# Substitutions in a minibinder against an Asgard SUI1 homolog

The target is the protein translation factor SUI1 homolog from the Asgard group.

Target sequence: MDPKDDTAGICPKCSLPKSVCICQSLVKEDSVVRIRMVRRRYGKKVTIIEGLNSDTDLDELTHKLKSKCACGGTLKDNRIELQGDQRIRAKSVLVKSGYDKENIRIQ

Starting binder: SDEEREEIEEIIEEMWDAANRFFNSLVDKVEEEGLEDEEEVFRIIGEMRQRYWSMIEEIVEALD

Modelled complex:
């Protein structure tokens, strides 16, 4: 019996021993995705989607977002930029693509 | 004049807002009806939106 396992071995979030706790791995894989609207010169609205995991096929996701939102857009520096205010529809597309809605924040 | 430029800028802002509302409403309506060719209709709407976006950008560039 290892006397050091009393309280330091239990993850407070999942109540599992830390030796089998995967909370840290899940947090790293479940990046928070942020969808925000930015107003540019003369009131041009642009939707920025950021916080996407580098393991995601961002080109495919960009194409899907453009198709489902029926708008133009581009991928730059791991951020997806969509023409207009697409925040609501973009979140719906991400959820339908397998993103957890609890990990998507509209700003 | 500065006042005339501000009026034009307000009109451009209204054009952006109107376009956003119009195209988003059109997309929502098409999706709601569940058309078999929804994907092709979305593609056409997307092309219309991109062209409208470009036309307004040309106006903005002419003002600068």
């Amino acid at each position: 019996m290892d006397p050091k396992d009393d309280t330091a071995g239990i993850c407070p979030k999942c109540s599992l021993p830390k030796s089998v706790c995967i909370c840290q791995s899940l947090v790293k894989e479940d990046s928070v995705v942020r969808i925000r609207m930015v107003r540019r010169r003369y009131g041009k609205k642009v939707t920025i989607i950021e916080g996407l995991n580098s393991d995601t096929d961002l080109d495919e996701l960009t194409h899907k977002l453009k198709s489902k939102c029926a708008c133009g857009g581009t991928l730059k520096d791991n951020r997806i930029e969509l023409q207009g205010d697409q925040r609501i529809r973009a979140k719906s597309v991400l959820v339908k693509s397998g993103y957890d809605k609890e990990n998507i924040r509209i700003q | 004049s500065d006042e005339e430029r501000e009026e034009i800028e307000e009109i451009i802002e209204e054009m952006w807002d109107a376009a956003n509302r119009f195209f988003n409403s059109l997309v929502d309506k098409v999706e709601e009806e569940g058309l078999e060719d929804e994907e092709e209709v979305f593609r056409i709407i997307g092309e219309m939106r991109q062209r409208y976006w470009s036309m307004i950008e040309e106006i903005v560039e002419a003002l600068d």

All structures and binding effects here are computed, not measured.

## Candidate 1: Asn24 to Asp, Glu39 to Phe

The binder variant with Asn24 to Asp and Glu39 to Phe has lower predicted affinity than the starting design. In helix 1, Asn24 hydrogen-bonds to the target's Gln86 and Asp85 backbone. Aspartate, which lacks the amide donor, only grazes Gln86. Position 39, in helix 2, just brushes target Ser67 either way.

Binder Asp17, Asn20 and Arg49 also lose polar contacts. The disrupted hydrogen bonding is a plausible cause, though neither substitution is tested alone. The starting design remains the current lead.

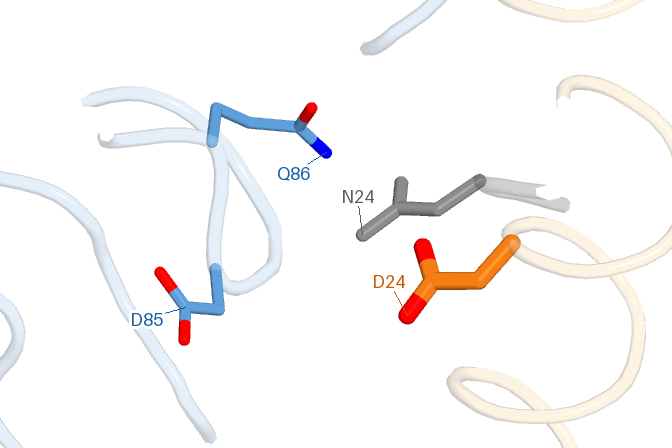
Binder Asn24 to Asp, with the old side chain in gray, the new one in orange, and target Asp85 and Gln86 in blue. The close-ups each come from a single predicted structure, whose polar contacts are dashed; the text goes by what most predictions agree on, which may be fewer bonds.

## Candidate 2: Phe42 to Lys, Gln50 to Thr

Phe42 to Lys with Gln50 to Thr yields a binder predicted to grip about as firmly as the current lead. Both sit in helix 2. Phe42 rests against target Lys68 and Ala70; lysine keeps the Ala70 contact and hydrogen-bonds to the Lys68 backbone. Position 50 trades contact with target Gly72 for a hydrogen bond to Gln83. The new bonds may simply offset the lost packing, and neither substitution is kept.

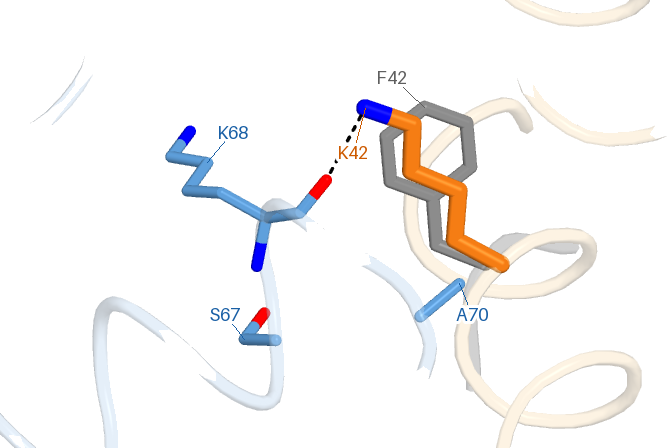
Binder Phe42 to Lys, beside target Ser67, Lys68 and Ala70.

## Candidate 3: Asp64 to Glu

If you change Asp64 to Glu, predicted binding stays about level. The binder's C-terminal aspartate forms a salt bridge with target Arg41 and a hydrogen bond with Tyr42. The longer glutamate loses both, suggesting that these bonds at the chain's end contribute little. Asp64 stays.

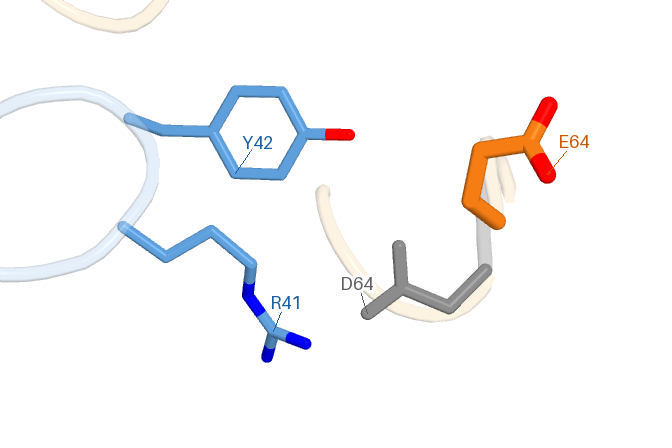
Binder Asp64 to Glu, beside target Arg41 and Tyr42.

## Candidate 4: Glu9 to Asp, Phe42 to His

Together, Glu9 to Asp and Phe42 to His render the modelled binder less sticky toward the target. Position 9, in helix 1, lies against target Tyr42 with either acid. His42 keeps the contact with target Ala70 and replaces packing against Lys68 with hydrogen bonds to the Ser67 and Lys68 backbone. These contacts do not explain the decline, but they show that extra hydrogen bonds need not help. Both substitutions are dropped.

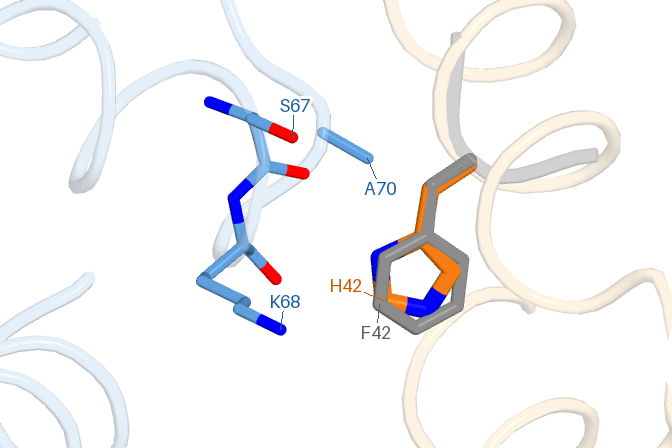
Binder Phe42 to His, beside target Ser67, Lys68 and Ala70.

## Candidate 5: Val60 to Glu

Consider Val60 to Glu, which is predicted to improve binding. Both side chains, late in helix 2, lean on target Tyr42. Glutamate also brings negative charge toward a loop bearing target Arg41 and Lys44, which may explain the gain, although it forms no salt bridge itself.

Other contacts shift too. Binder Trp16 moves from target Gly43 to Tyr42, Arg49 gains a hydrogen bond to the target's Gln83 backbone, and Arg5 comes near the like-charged target Arg41. Binder Asp17 loses its salt bridge to target Lys45, and Asp64 its hydrogen bond to Tyr42. This candidate becomes the current lead.

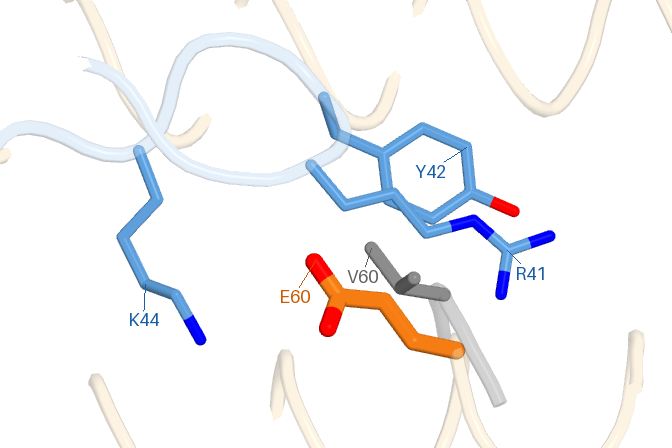
Binder Val60 to Glu, beside target Arg41, Tyr42 and Lys44.

## Candidate 6: Asp28 to Glu, Asp64 to Glu

The variant with Asp28 to Glu and Asp64 to Glu is affinity-neutral in the prediction. Lengthening position 28, in helix 1, breaks its salt bridge with target Arg89, while Glu64 this time keeps the bridge to target Arg41 and lies against it. Binder Glu31 still pairs with Arg89, perhaps cushioning the loss. Neither substitution is adopted.

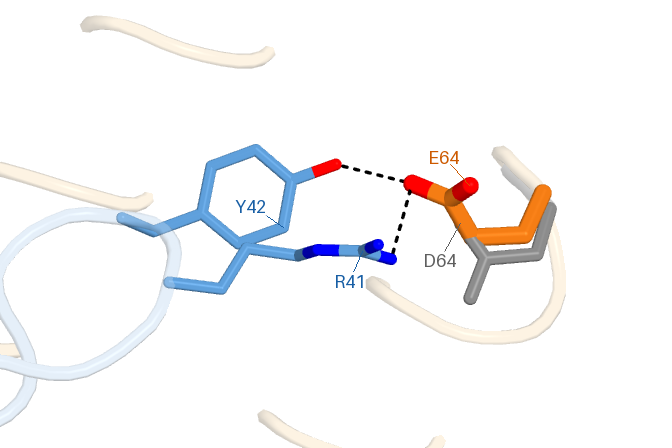
Binder Asp64 to Glu, beside target Arg41 and Tyr42.

## Candidate 7: Gln50 to Met, Ser54 to Asn

Gln50 to Met with Ser54 to Asn gives a binder expected to hold on about as firmly as the current lead. Methionine sits against target Gly72 as glutamine does, so that contact apparently needs no amide. Position 54, a turn further along helix 2, has no lasting contact either way. Binder Arg49 loses its hydrogen bond to the target's Ala70 backbone. The lead is unchanged.

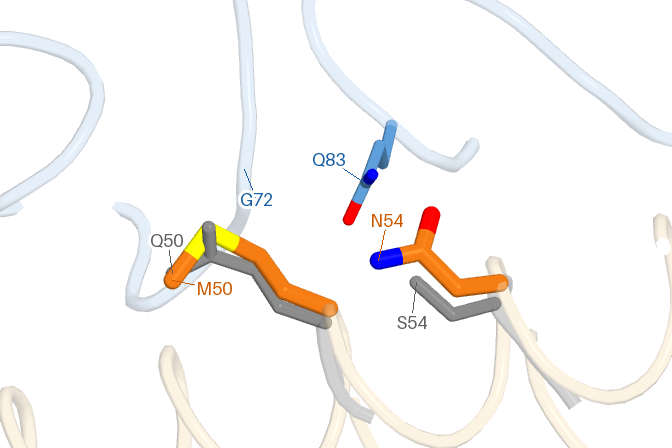
Binder Gln50 to Met and Ser54 to Asn, with target Gly72 and Gln83.

## Candidate 8: Glu9 to Ala

Change Glu9 to Ala, and computed binding stays roughly where it is. Even alanine reaches target Tyr42, so the carboxylate seems dispensable. Around that ring, binder Leu63 and Asp64 gain contact while Glu13 loses it, and binder Arg49 again lets go of target Ala70. Glu9 is retained.

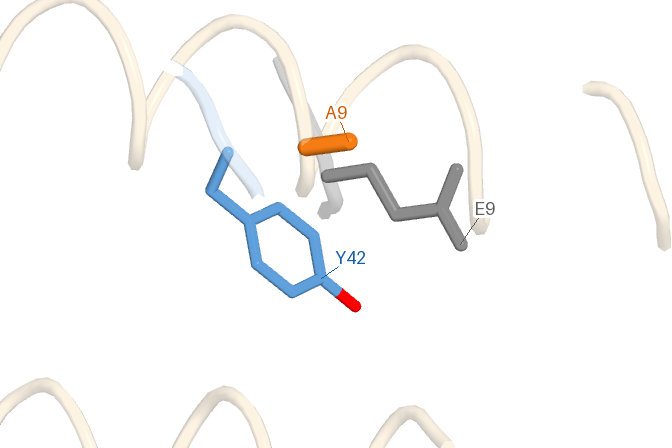
Binder Glu9 to Ala, beside target Tyr42.

## Candidate 9: Ile12 to Leu

Ile12 to Leu makes the modelled binder no more or less sticky. Both isomers present a hydrophobic surface from helix 1 to target Tyr42, and the position of the branch appears to matter little. The current lead keeps Ile12.

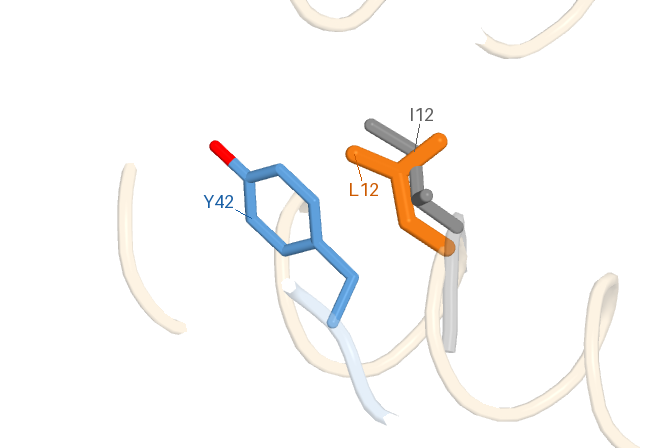
Binder Ile12 to Leu, beside target Tyr42.

## Candidate 10: Val41 to Leu, Gln50 to Val

Now take Val41 to Leu with Gln50 to Val, a pair that improves predicted binding. Binder position 41, in helix 2, has no persistent target contact before or after. Where Gln50 rests against target Gly72, the shorter valine only skims Gly72 and Gln83.

No new contact explains the gain. Leucine favors helices more than valine does and might steady the binder, but the two effects cannot be separated. Both substitutions enter the current lead.

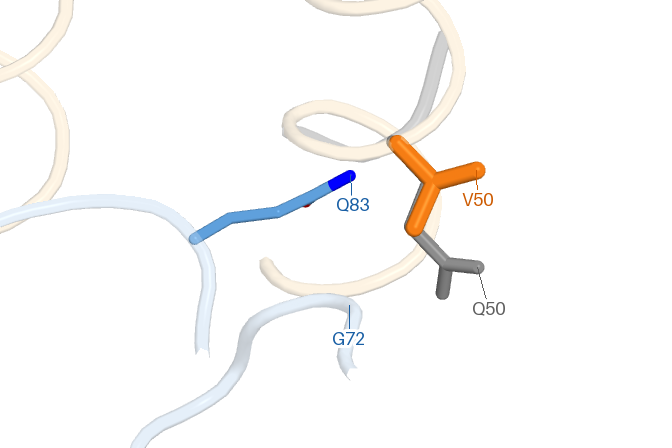
Binder Gln50 to Val, beside target Gly72 and Gln83.

## Candidate 11: Ile45 to Met, Gly46 to Arg

Ile45 to Met with Gly46 to Arg is predicted to reduce affinity. In helix 2, Ile45 sits against target Ala70, which methionine scarcely reaches. Gly46 lightly touches target Ala70 and Cys71, whereas arginine presses against both and against Lys66. A bulky cation may crowd this close approach, or the lost isoleucine packing may matter. Both are discarded.

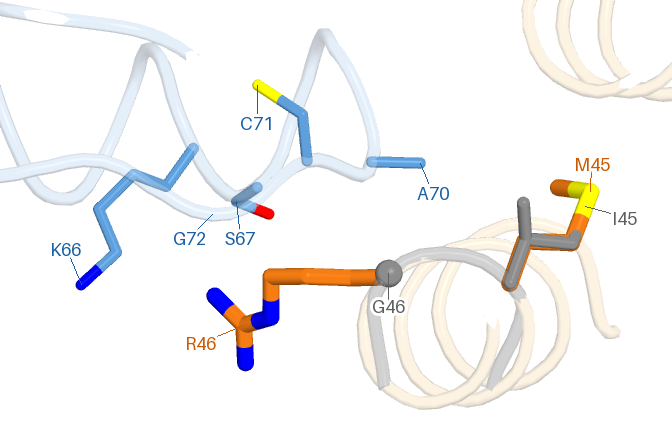
Binder Gly46 to Arg and Ile45 to Met, with target Lys66, Ser67, Ala70, Cys71 and Gly72.

## Candidate 12: Asn20 to Asp, Ile59 to Leu

Asn20 to Asp with Ile59 to Leu yields a firmer predicted grip than the current lead's. Position 20, in helix 1, hydrogen-bonds to the target's Asp85 backbone with either side chain. Position 59, in helix 2, makes no regular target contact. Binder Arg5 is no longer near target Arg41.

Less repulsion, added negative charge facing a site rich in basic residues, or a steadier helix could each contribute. Both substitutions are carried forward in the new lead.

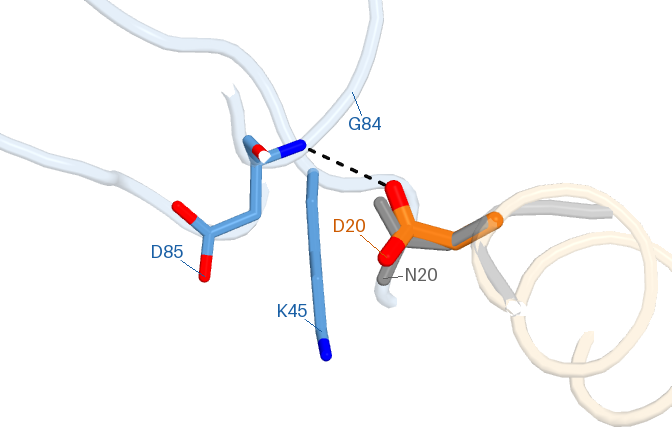
Binder Asn20 to Asp, beside target Lys45, Gly84 and Asp85.

## Candidate 13: Phe42 to Lys

If you make Phe42 to Lys alone, predicted binding holds steady. Lysine again keeps contact with target Ala70 and swaps packing against Lys68 for a hydrogen bond to its backbone. Binder Glu39 gains a salt bridge with target Lys68, but Lys42 approaches the like-charged target Arg89. These effects may cancel, and Phe42 stays.

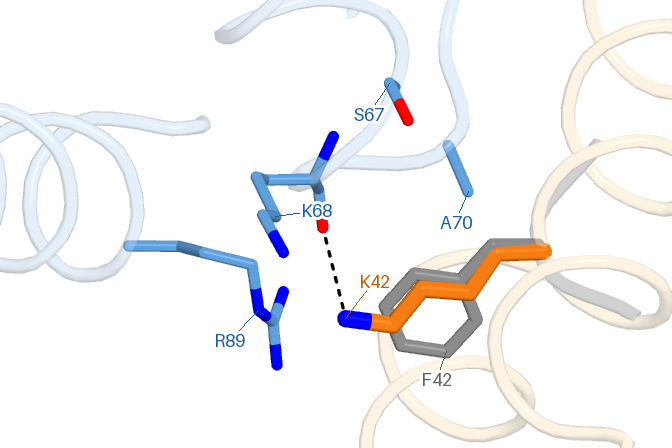
Binder Phe42 to Lys, beside target Ser67, Lys68, Ala70 and Arg89.

## Candidate 14: Arg21 to Asn, Phe42 to Lys

Arg21 to Asn with Phe42 to Lys leaves the binder about as sticky in the model. Position 21, in helix 1, does not engage the target with either residue. Lys42 repeats its contacts with target Lys68 and Ala70, and the salt bridge from binder Glu39 returns. The close approach to target Arg89 is absent, yet nothing is gained, so that repulsion is probably minor. The lead stands.

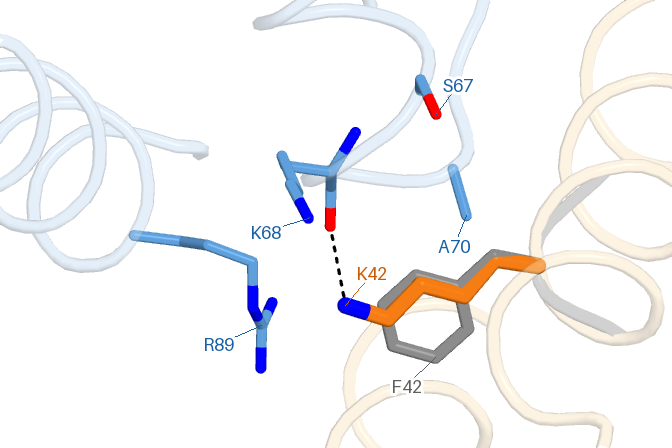
Binder Phe42 to Lys, near target Ser67, Lys68, Ala70 and Arg89.

## Candidate 15: Phe42 to Lys, Leu63 to Val

Consider Phe42 to Lys with Leu63 to Val, which has little effect on expected binding. Lys42 contacts target Lys68 and Ala70 as before and lies near Arg89. At the end of helix 2, leucine and valine alike only brush target Tyr42. Binder Asp64 regains its hydrogen bond to that tyrosine, without evident benefit. Neither substitution is kept.

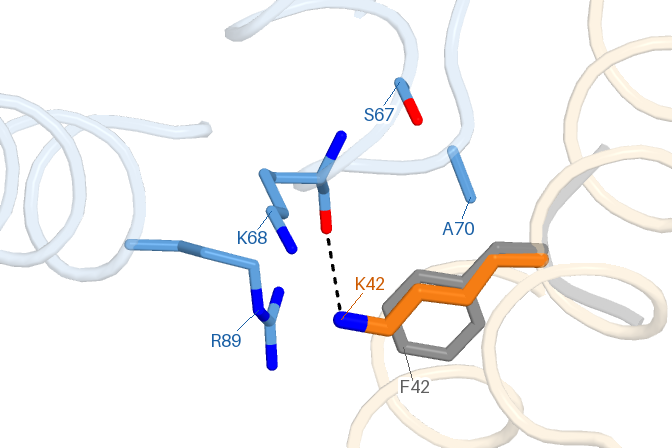
Binder Phe42 to Lys, with target Ser67, Lys68, Ala70 and Arg89.

## Candidate 16: Ile11 to Arg

Ile11 to Arg is computed to be an affinity-neutral change. Neither side chain at this helix 1 position makes a lasting target contact, which probably explains why so different a residue is tolerated. Ile11 remains.

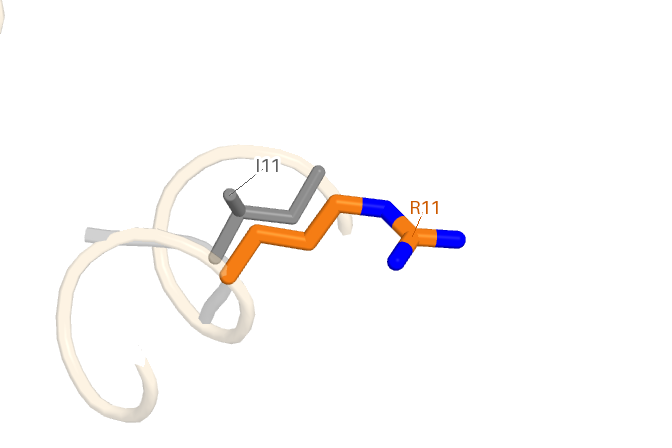
Binder Ile11 to Arg, with no target residue close enough to be drawn.

## Candidate 17: Glu3 to Ala, Ile8 to Leu

Glu3 to Ala with Ile8 to Leu produces a binder whose predicted grip roughly matches the current lead's. Both positions lie early in helix 1, off the interface. Alanine and leucine suit helices, but any such benefit does not show here, and neither is adopted.

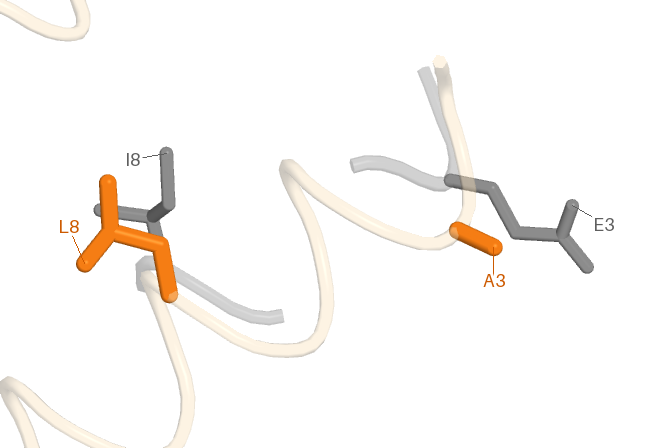
Binder Glu3 to Ala and Ile8 to Leu, with no target residue close enough to be drawn.

## Candidate 18: Asp2 to Pro, Phe42 to Lys

If you combine Asp2 to Pro with Phe42 to Lys, modelled binding hardly moves. Position 2 is clear of the target at the start of helix 1, where proline is usually tolerated. Lys42 again meets target Lys68 and Ala70 and nears Arg89, while binder Glu39 pairs with Lys68. The current lead is retained.

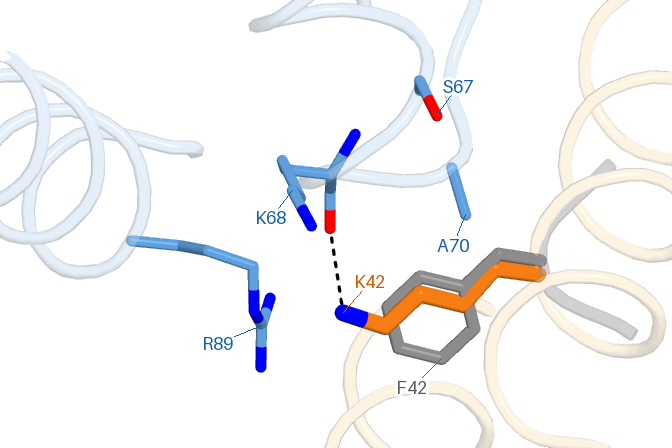
Binder Phe42 to Lys, alongside target Ser67, Lys68, Ala70 and Arg89.

## Candidate 19: Arg49 to Asn, Trp53 to Glu

Arg49 to Asn with Trp53 to Glu renders the binder far less sticky in the prediction. In helix 2, Arg49 hydrogen-bonds to the backbone of target Ala70 and Gln83 and rests against Cys71. Asparagine keeps contact with these residues and bonds further with Gln83. Trp53 covers target Lys44, Val46 and Gln83; glutamate gains a salt bridge to Lys44 but loses Val46. Binder Asn24 also loses its hydrogen bonds to target Asp85 and Gln86.

New polar bonds probably cannot replace the surface that the large side chains bury, though neither substitution is isolated. Both are rejected.

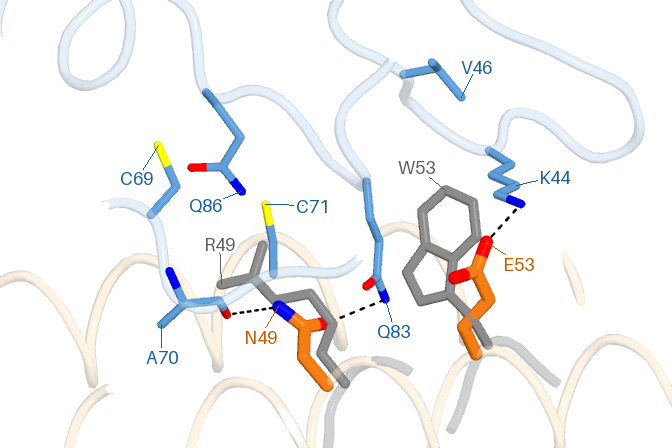
Binder Arg49 to Asn and Trp53 to Glu, with target Lys44, Val46, Cys69, Ala70, Cys71, Gln83 and Gln86.

## The resulting design

The best design is candidate 12, which carries Asn20 to Asp, Val41 to Leu, Gln50 to Val, Ile59 to Leu and Val60 to Glu. It is predicted to bind far better than the starting design, and its interface is modelled with confidence.

Final binder: SDEEREEIEEIIEEMWDAADRFFNSLVDKVEEEGLEDEEELFRIIGEMRVRYWSMIEELEEALD

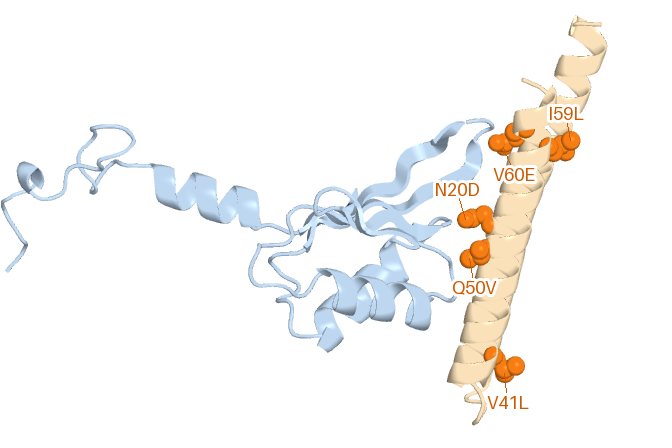
The final complex, with the target in pale blue, the binder in pale orange and the side chains that differ from the start as orange spheres.

## What this target wants from a binder

The predictions favor large side chains at the center: binder Trp53 over target Lys44, Val46 and Gln83, and Arg49 reaching the Ala70 and Gln83 backbone. Nearby, they favor Ile45 against target Ala70 with little Gly46 beside it, and accept phenylalanine or lysine at binder position 42. Binder Asp20 and the amide of Asn24 hold the target's Asp85 and Gln86 loop.

Target Tyr42 is surrounded by binder Glu9, Ile12, Glu13, Trp16 and Glu60, with room for alanine at 9 or leucine at 12. Acids complement the target's basic residues: binder Asp28 and Glu31 meet Arg89, Glu57 meets Lys44, and Asp64 meets Arg41. Glu60 is the only substitution shown to improve predicted binding by itself. Leu41 with Val50, and Asp20 with Leu59, are favored as pairs.

The predictions argue most strongly against replacing Arg49 and Trp53 together with smaller polar residues. They also disfavor Met45 with Arg46, Asp24 with Phe39, and Asp9 with His42. An added hydrogen bond or salt bridge is not enough to expect tighter binding, especially when it costs existing packing.